User: I have an antibody Fv designed against a DUF3568 domain-containing protein from Opitutus sp. ER46. How does the starting design sit on it?

Target, possibly one domain of the protein: MASLFLLSGCASGFIVNPETRSTKFTVERPFESAHQRAVQTFAALGGSITSQDAHAGTIAATVHNAVNMTVTLNRVSDTRTEVSVWGSTIPGKVVVGVFTEVDDFQRIYMEQR

Starting design: VH: EVKLLESGPGLVQPSQTLSLTCTVSGFSRTSSPASWVRQPPGKGLEWIAAILGNGDKVYNSALKSRLSINRDTSKSQVFLKMNSLQTEDTAIYFCTRNTDTAALGYWGPGTMVTVSS VL: DIQMTQSPPSLSASLGDKVTITCQASQDVYYRLAWYQQKPGKAPRQLIRYANRLSLGTPSRFSGSGSGRDFSFSISNVASEDIASYYCLQTLDDLTFGAGTKLEIK

The predicted pose of the binder on its target:
């Protein structure tokens, strides 16, 4: 079962459900700073945070009245944090185009002003 | 590479039902949304229907009462039916699909449908 | 339904010109807007996605800008192969094309 991560369904070459998207990236930020940056990123996206737990490192938001998003933060070291971003269309909301909010979160998160 | 090919009746009479088929090759790796777009001669593009990866169906509101979109994923086909044809329904009908990053990123060459008595 | 108002309906340009086409949405579509090129007798091809991102294979002389309700599409250094009709498409929920802009080279 060396390919168990490959069976999680998000690896390149696997079929992705068009109603969900995800991305994962590591940043040079302590956990608490990474969490604050995620909150700022949702604000910049025009998202509405629906819940957050700073200790667990989770944030949920609704973006553009179309996508439910969850950010999960995992400590890698005292100075590095892994950011996992998940998005899905709101139940009952039909989106024919490609929803981009997960990719836009990562882009905004990684920008320096 | 992804290829889309539309097939249809060519010439139909008013009040009949249009049946179109889109056949997809090279696309078995994803269940991206599929759409139909039409273009009357000399006029602009009009999106008319889509079927999403999860099977949800969306129709242009002005045409919805006459439309039905379906698919057969085992044969890589998408179908469009349009009831109660009128001469205004004369158009090129295109099959399209999303890419991972782009709405309506793949297009077939289109099939001409002429509605004339 | 979201309406897309595209301007101008046609324009004529000399080789090397810069041209600009606009689309206005009847409501906020954020950045969910794409631009398509359709050469005579051919299927459309996407040039721009997400308002300002070049699609794969799009030459860099094409550009897009705007967000919300107001969007622009420009061609720098217009070439003879740019003779086509251009359409915006909003992709928020369902899909709505602008009426199109026919570009001719004089």
């Amino acid at each position: 079962m060396a390919s168990l991560f490959l069976l999680s369904g998000c690896a390149s070459g696997f079929i992705v459900n068009p109603e969900t998207r995800s991305t994962k990236f590591t940043v040079e930020r302590p956990f608490e700073s990474a969490h604050q940056r995620a909150v700022q990123t949702f604000a910049a996206l025009g998202g509405s945070i629906t819940s957050q737990d700073a200790h667990a490192g989770t944030i949920a938001a609704t973006v553009h009245n179309a996508v439910n998003m969850t950010v999960t933060l995992n400590r890698v070291s005292d100075t590095r944090t892994e950011v996992s971003v998940w998005g899905s269309t709101i139940p009952g909301k039909v989106v024919v185009g490609v929803f981009t909010e997960v990719d836009d979160f990562q882009r905004i998160y990684m920008e320096q002003r | 590479e992804v290829k889309l090919l539309e097939s249809g009746p060519g010439l139909v009479q008013p009040s009949q039902t249009l049946s179109l088929t889109c056949t997809v090759s090279g696309f078995s790796r994803t269940s991206s949304p599929a759409s139909w777009v039409r273009q009357p001669p000399g006029k602009g593009l009009e999106w008319i229907a889509a079927i999403l990866g999860n099977g949800d169906k969306v129709y242009n509101s002005a045409l919805k009462s006459r439309l039905s979109i379906n698919r057969d994923t085992s044969k890589s086909q998408v179908f469009l039916k349009m009831n109660s044809l009128q001469t205004e329904d004369t158009a090129i009908y295109f099959c399209t699909r999303n890419t991972d990053t782009a709405a309506l990123g793949y297009w077939g060459p289109g099939t001409m449908v002429t509605v004339s008595s | 339904d979201i309406q897309m108002t595209q301007s101008p309906p046609s324009l004529s340009a000399s080789l090397g010109d810069k041209v600009t086409i606009t689309c206005q949405a009847s409501q906020d579509v954020y950045y969910r807007l794409a631009w398509y090129q359709q050469k005579p007798g051919k299927a459309p091809r996407q040039l721009i996605r997400y308002a300002n991102r070049l699609s794969l294979g799009t030459p860099s002389r094409f550009s897009g800008s705007g967000s919300g309700r107001d969007f622009s599409f420009s061609i720098s250094n217009v070439a003879s192969e740019d003779i086509a009709s251009y359409y915006c498409l909003q992709t928020l929920d369902d899909l709505t094309f602008g009426a199109g802009t026919k570009l001719e080279i004089k």

Expert: It gathers around the target loop from Lys93 to Thr100. Numbering is sequential along each chain, without an antibody scheme. All structures and binding effects here are computed, and however believable they seem, none has been measured.

Target Val96 is surrounded by heavy-chain Ala50, Leu52 and Val58 and light-chain Leu95, while heavy-chain Asn98 and light-chain Asp93 hydrogen-bond to its backbone. Light-chain Tyr30 and Tyr31 rest against target His64, and light-chain Arg32 and Asp93 form salt bridges with target Glu101 and Lys93, respectively. This design is the first baseline, meaning the best so far, on which each variant is built and against which it is judged.

User: What does heavy-chain Gly53Trp do in CDR-H2?

Expert: It ranks about the same, so the baseline stays. Glycine only grazes target Pro18, whereas tryptophan lies against Pro18 and Glu19 and hydrogen-bonds to the latter. The contacts do not explain why this brings no gain.

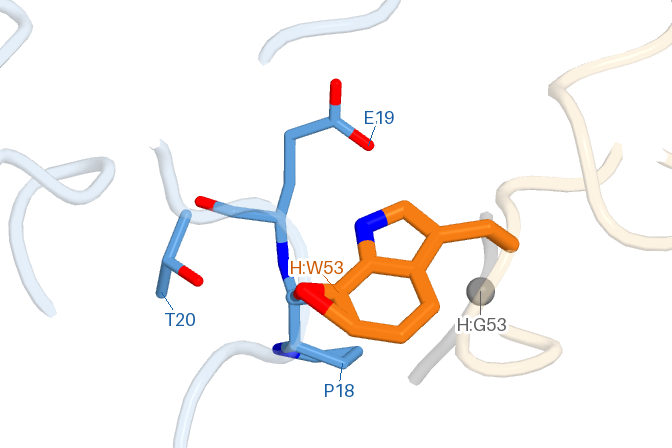
Heavy-chain Gly53Trp beside target Pro18, Glu19 and Thr20, with the old residue gray, the new one orange and the target blue. These views use one predicted model apiece and draw its polar contacts as dashes; the description keeps to bonds found in a majority of the models.

User: And heavy-chain Asn98Gly, in CDR-H3?

Expert: This variant is predicted to bind far worse. Asparagine hydrogen-bonds to the backbone of target Val96 and packs against Val98. With glycine, no reliable binding arrangement emerges, probably because there is no side chain left to hold that stretch of loop.

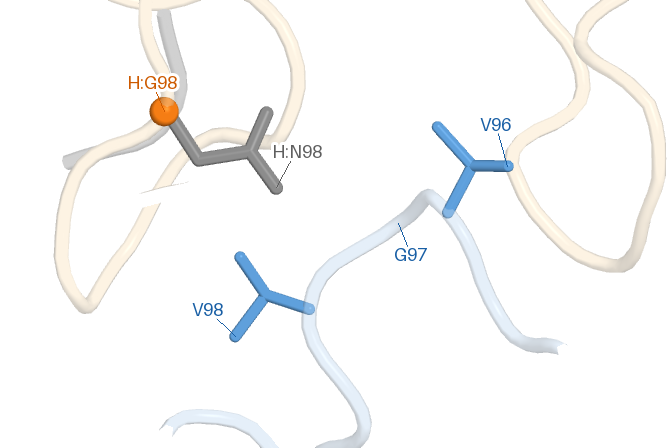
Heavy-chain Asn98Gly, laid onto the baseline pose, with target Val96, Gly97 and Val98.

User: How does heavy-chain Asn54Arg fare in CDR-H2?

Expert: The modelled interaction is essentially unchanged, and Asn54 stays. Asparagine has no consistent partner, while arginine forms a salt bridge with target Glu19. Water may compete well enough for those charges that pairing them gains little.

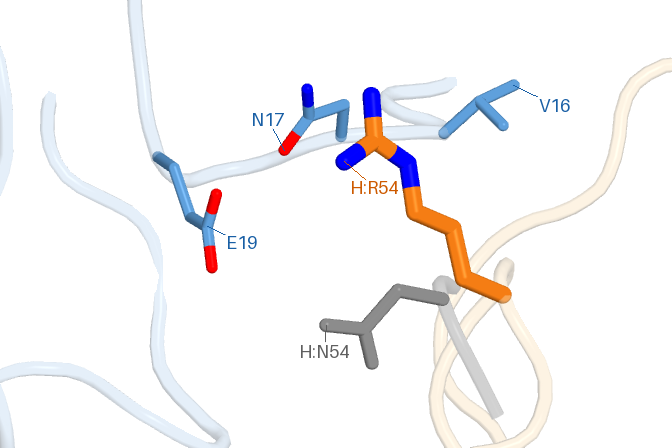
Heavy-chain Asn54Arg near target Val16, Asn17 and Glu19, with the old binder laid onto the new pose.

User: What about heavy-chain Ala103Val, in CDR-H3?

Expert: It ranks lower. Alanine lightly touches target Gly97 and Val98, and the valine variant cannot be placed with confidence. A branched, nonpolar side chain may fit poorly so near the target backbone.

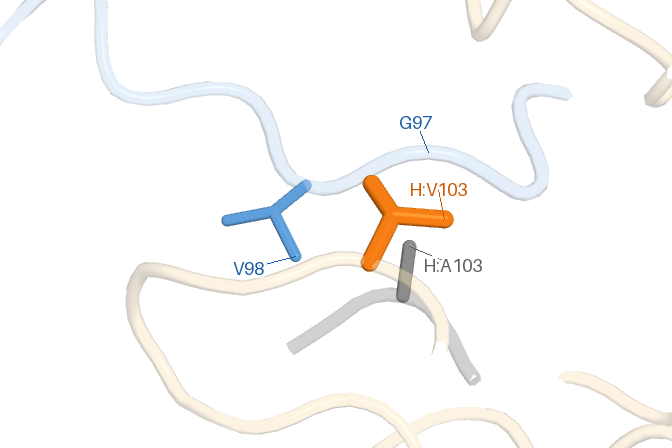
Heavy-chain Ala103Val beside target Gly97 and Val98.

User: And heavy-chain Ala103Ser?

Expert: The modelled interaction gets stronger, and this variant becomes the baseline. Where alanine only brushes the loop, serine hydrogen-bonds to the backbone of target Val98. Its hydroxyl supplies a polar partner with little added bulk, which seems to outweigh the loss of packing between light-chain Arg32 and target Phe99.

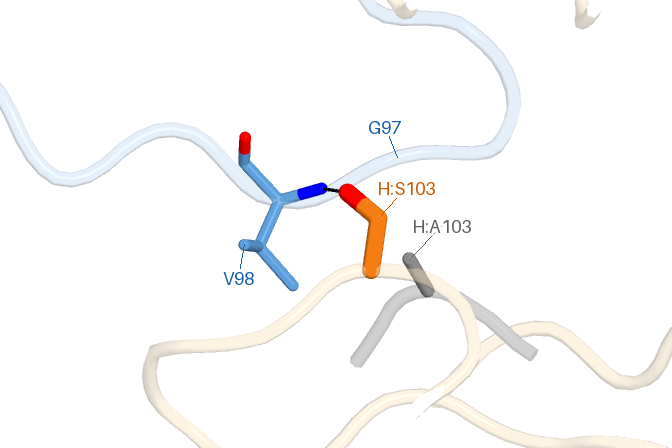
Heavy-chain Ala103Ser beside target Gly97 and Val98.

User: What happens with light-chain Arg32Trp, in CDR-L1?

Expert: Predicted binding is far worse. In the baseline, arginine lies against target Val94 and pairs with Glu101; with tryptophan, the complex has no dependable pose. Losing the charge may contribute, as may the difficulty of fitting a rigid double ring.

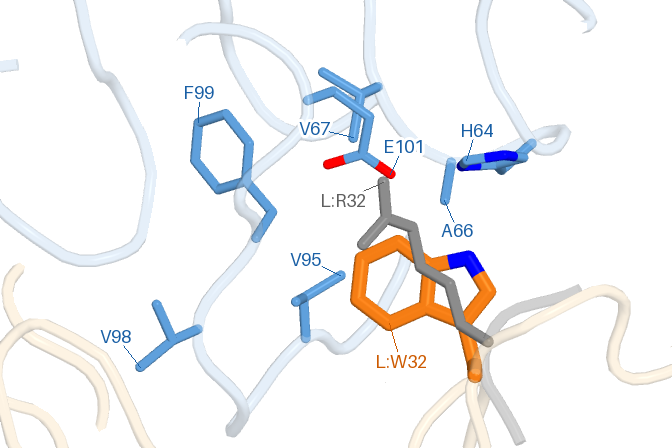
Light-chain Arg32Trp among target residues including His64, Ala66, Phe99 and Glu101.

User: Suppose heavy-chain Ala50Val, in CDR-H2, comes with light-chain Tyr30Phe/Tyr31Trp, in CDR-L1.

Expert: That combination ranks far lower. Ala50 normally packs against target Val96 and Tyr30 against target His64 and Asn65, while Tyr31 just reaches His64. The variant has no trustworthy placement. Crowding around Val96 is plausible, but no single substitution can be blamed.

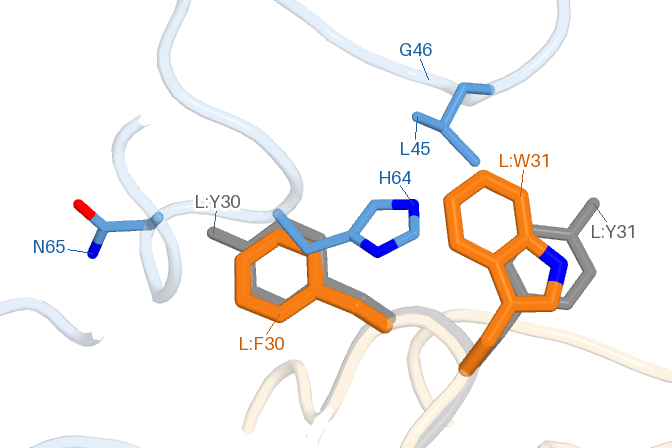
Light-chain Tyr30Phe/Tyr31Trp, laid onto the baseline pose, near target Leu45, Gly46, His64 and Asn65.

User: What does light-chain Tyr30Thr do alone?

Expert: It is predicted to bind worse. Threonine keeps tyrosine's contact with target His64 but loses Asn65, suggesting that the ring's reach matters. The pose also shifts. Target Val94 gives up packing with light-chain Arg32 and a backbone hydrogen bond with light-chain Leu92, meeting heavy-chain Leu52 and Val58 instead. Light-chain Asp93 gains a backbone bond to target Val96, apparently too little to compensate.

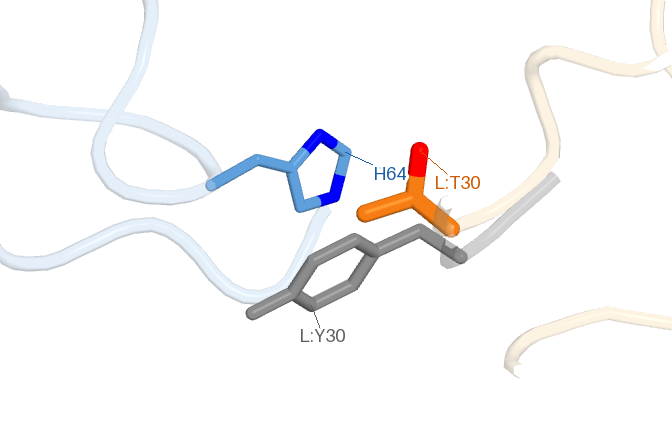
Light-chain Tyr30Thr at target His64, with the old binder laid onto the new pose.

User: How about light-chain Tyr30His/Arg53Tyr/Leu92Glu, spanning all three light-chain CDRs?

Expert: The modelled interaction gets weaker. His30 keeps target His64 but loses Asn65. Tyr53 removes a positive charge near target Arg107, which it only skims, but also gives up the salt bridge to Asp104. Glu92 grazes target His64 and lacks leucine's backbone bond to Val94. As the pose shifts, other contacts with target Lys93, Val94 and Val95 go too, so the cost cannot be assigned to one substitution.

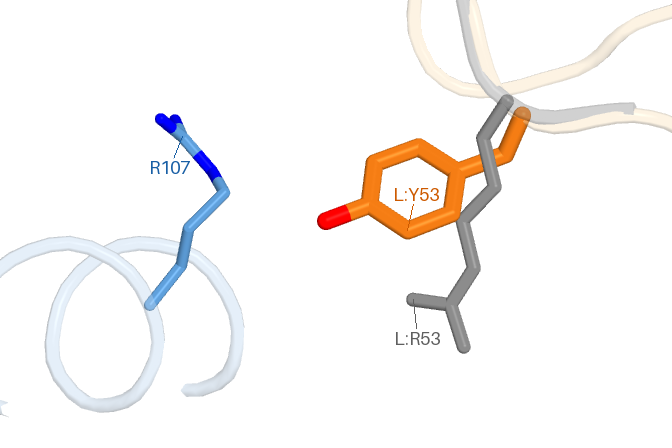
Light-chain Arg53Tyr near target Arg107, with the old binder laid onto the new pose.

User: And heavy-chain Leu52Ile/Ser103Leu with light-chain Tyr30Asn?

Expert: This variant ranks far lower, and its position on the target is uncertain. It alters Leu52's packing surface for target Val95 and Val96, removes the hydroxyl that bonds to Val98, and takes the ring away from His64 and Asn65. Trouble with leucine at 103 would fit the valine result, though that is not isolated here.

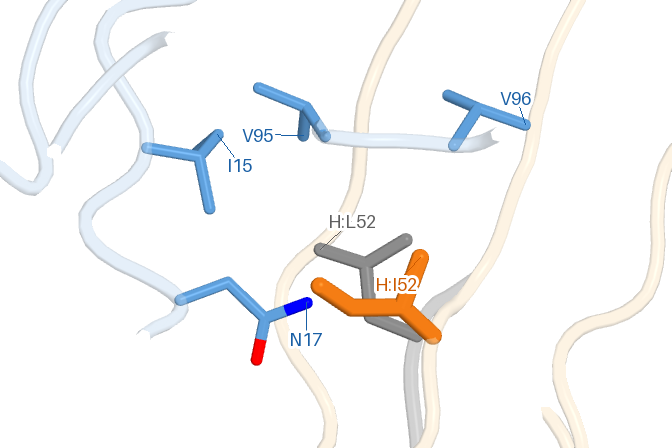
Heavy-chain Leu52Ile, laid onto the baseline pose, with target Ile15, Asn17, Val95 and Val96.

User: What comes of heavy-chain Ser103Asp?

Expert: It is predicted to bind far worse, with no settled pose. Serine's hydroxyl bonds to the backbone of target Val98 and can either donate or accept. Aspartate is larger, charged and normally only an acceptor, so polarity alone appears insufficient here.

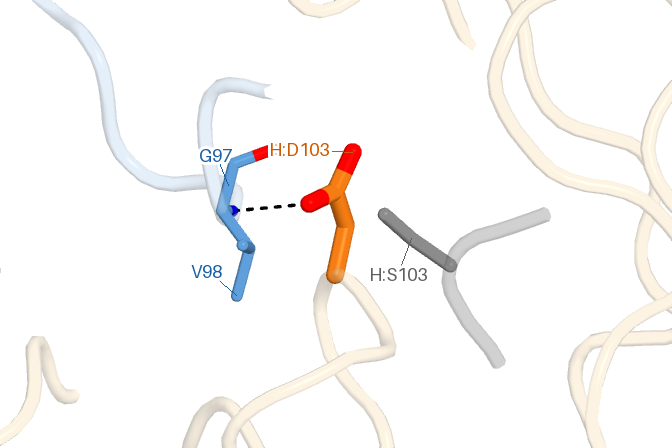
Heavy-chain Ser103Asp beside target Gly97 and Val98.

User: And light-chain Arg32Asn?

Expert: The modelled interaction gets much weaker. Arginine's salt bridge to target Glu101 and packing against Val94 give way to glancing contacts from Val98 to Glu101. In the shifted pose, heavy-chain Val58 gains target Val94, but heavy-chain Leu52 loses Val95 and light-chain Leu92 loses its backbone bond. Asparagine is probably too short to span this site.

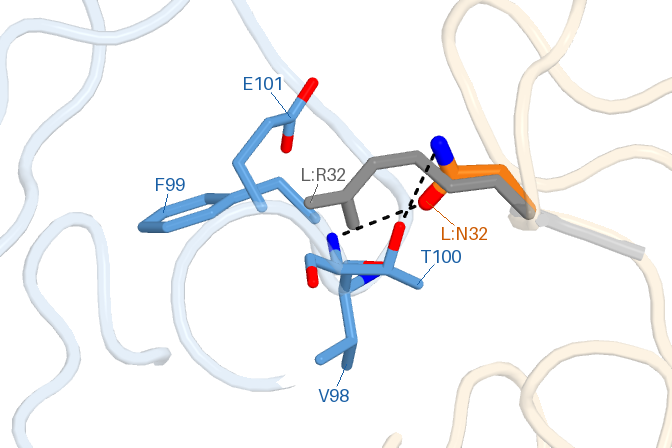
Light-chain Arg32Asn along target Val98 to Glu101, with the old binder laid onto the new pose.

User: What about heavy-chain Ala50Leu with light-chain Tyr30Leu/Tyr50Phe?

Expert: Together they rank far lower, and no convincing complex emerges. In the baseline, light-chain Tyr50, in CDR-L2, hydrogen-bonds to target Thr100 and Glu101, which a phenylalanine side chain cannot do. The leucines add bulk beside target Val96 and replace the ring against His64 and Asn65. Any of these could contribute.

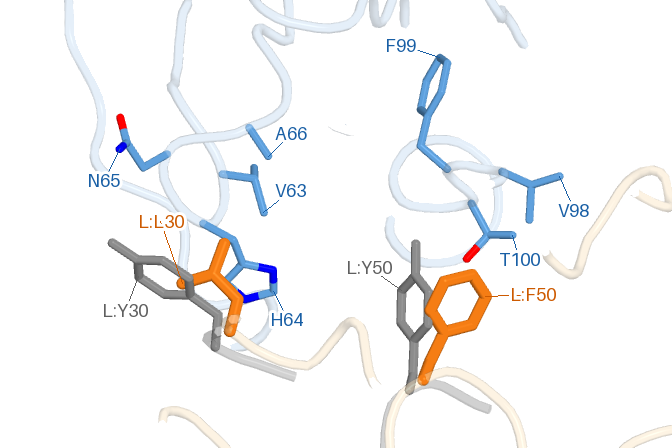
Light-chain Tyr30Leu/Tyr50Phe, laid onto the baseline pose, with target residues including His64, Asn65 and Thr100.

User: How does light-chain Tyr31Lys/Arg32Phe/Thr91Glu compare?

Expert: It is predicted to bind far better and becomes the baseline, retaining heavy-chain Ser103. Phe32 gives up arginine's salt bridge but packs against target His64, Ala66, Val94 and Glu101. Lys31 loses tyrosine's faint touch on His64, and Glu91, in CDR-L3, only brushes target Val94, as threonine does, plus Val98. Elsewhere, light-chain Tyr50 gains a hydrogen bond to target His64, while light-chain Asp93 loses its salt bridge to Lys93.

A single flat ring may fill a space that suits neither tryptophan nor asparagine, so a positive charge at 32 is not required in this setting. Still, the gain belongs to all three substitutions together.

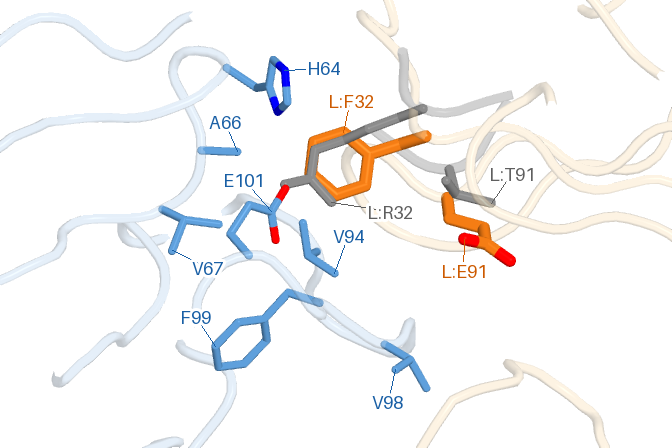
Light-chain Arg32Phe/Thr91Glu among target residues including His64, Ala66, Val94, Val98 and Glu101.

User: From there, what does heavy-chain Asn98Tyr do?

Expert: It ranks far lower. Asparagine's bond to the target Val96 backbone and its packing against Val98 disappear. The binder sits differently, with tyrosine against target Pro18 and Val96 and bonded to the Val94 backbone. Taken with glycine, this suggests the position needs asparagine's particular length and polar tip.

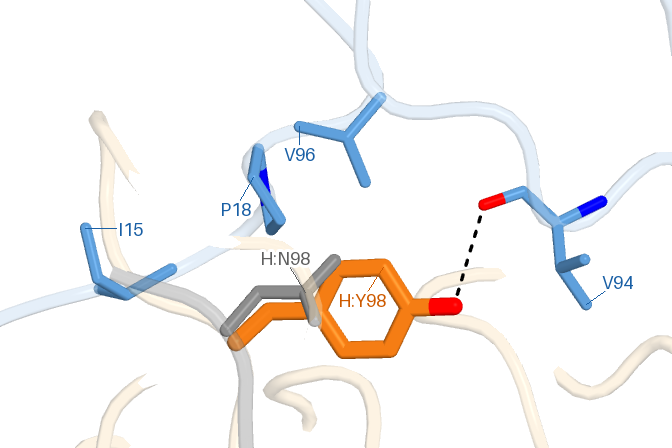
Heavy-chain Asn98Tyr with target Ile15, Pro18, Val94 and Val96, the old binder laid onto the new pose.

User: And heavy-chain Val58Gln, in CDR-H2, with light-chain Lys31Leu/Tyr50Lys?

Expert: The modelled interaction becomes far weaker. Gln58 loses valine's packing against target Ile15 and Val96. Lys50 rests on target Thr100, without tyrosine's packing and hydrogen bonds to His64 and Glu101. Position 31 has no stable contact either way. The pose shifts, taking heavy-chain Leu52 and Asn54 off target Pro18, and heavy-chain Asn98 off Val98. Positions 58 and 50 are the likelier causes, but neither is tested alone.

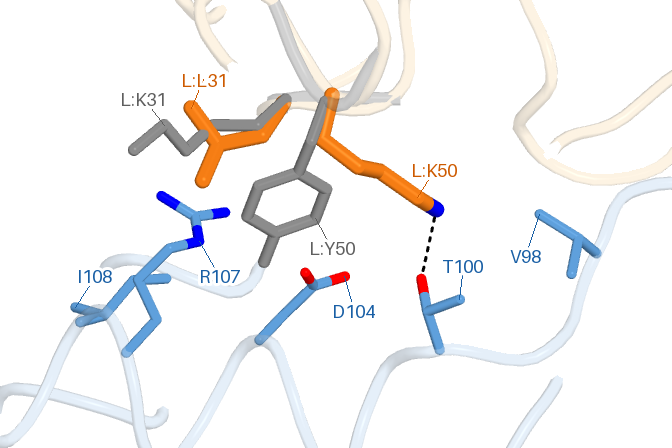
Light-chain Lys31Leu/Tyr50Lys with target residues including Thr100, Asp104 and Arg107, the old binder laid onto the new pose.

User: What about light-chain Leu92Lys, in CDR-L3?

Expert: This variant is predicted to bind far worse. Leucine packs against target Lys93 while its backbone bonds to that of Val94. Lysine yields no reliable pose, perhaps because it puts a positive charge beside the target's own and disturbs that backbone pairing.

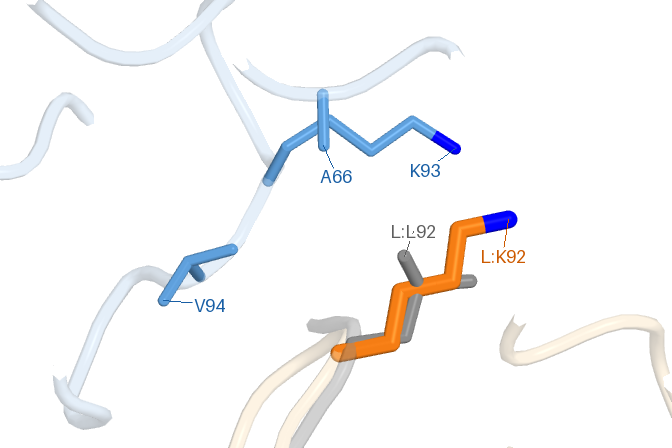
Light-chain Leu92Lys, laid onto the baseline pose, with target Ala66, Lys93 and Val94.

User: And heavy-chain Ser32Ala/Asn54Met with light-chain Leu92Phe?

Expert: It ranks far lower. Ala32, in CDR-H1, trades a slight touch on target Glu19 for packing against Ile15. Met54 leaves target Pro18 and only grazes Met1 and Glu19. Phe92 packs against target Ala66 and Lys93 but loses the backbone bond to Val94. In the shifted pose, light-chain Tyr50 gains target Thr100, while heavy-chain Ala50 and Leu52 lose Val96, and Leu52 also loses Pro18. The new packing seemingly cannot replace the hold on the central loop.

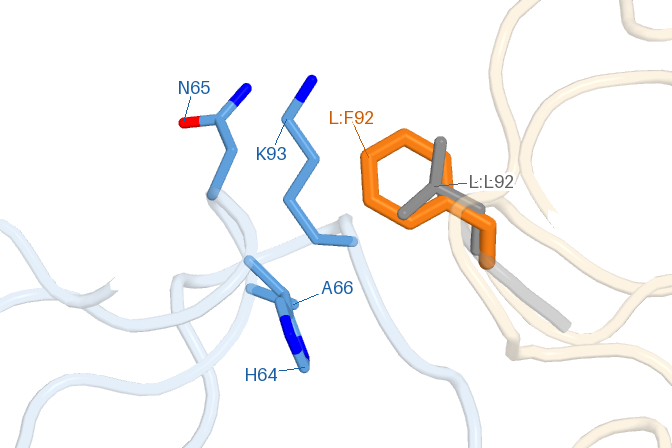
Light-chain Leu92Phe with target His64, Asn65, Ala66 and Lys93, the old binder laid onto the new pose.

User: Which design ranks highest overall?

Expert: The one carrying heavy-chain Ala103Ser and light-chain Tyr31Lys/Arg32Phe/Thr91Glu. It is predicted to bind far better than the start, and its interface is modelled with confidence.

Final design: VH: EVKLLESGPGLVQPSQTLSLTCTVSGFSRTSSPASWVRQPPGKGLEWIAAILGNGDKVYNSALKSRLSINRDTSKSQVFLKMNSLQTEDTAIYFCTRNTDTASLGYWGPGTMVTVSS VL: DIQMTQSPPSLSASLGDKVTITCQASQDVYKFLAWYQQKPGKAPRQLIRYANRLSLGTPSRFSGSGSGRDFSFSISNVASEDIASYYCLQELDDLTFGAGTKLEIK

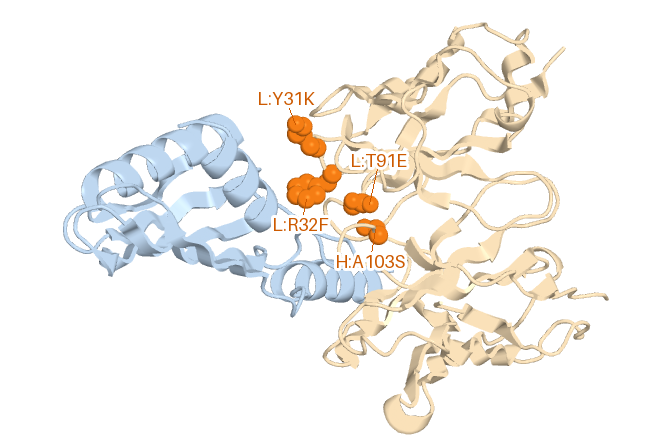
The whole final complex, with the target pale blue, the binder pale orange and the side chains that differ from the start as orange spheres.

User: So what does this target want from a binder?

Expert: The predictions favor holding the backbone of its valine-rich loop. In the heavy chain, that means asparagine at 98 for target Val96 and a small, neutral hydroxyl at 103 for target Val98. Light-chain Leu92 and Asp93 pair their backbones with target Val94 and Val95. Nonpolar side chains enclose target Val96: heavy-chain Ala50, Leu52 and Val58 and light-chain Leu95, though none is varied alone.

Around target His64, Asn65 and Glu101, they favor light-chain aromatics: Tyr30 and Tyr50, which both pack and hydrogen-bond, and Phe32, accompanied by Lys31 and Glu91.

They disfavor glycine or tyrosine at heavy-chain 98, branching or negative charge at heavy-chain 103, threonine at light-chain 30, tryptophan or asparagine at light-chain 32, and lysine at light-chain 92. Extra contacts with target Glu19 bring no clear predicted benefit, so the priority is a close fit around the central loop that keeps its backbone hydrogen-bonded.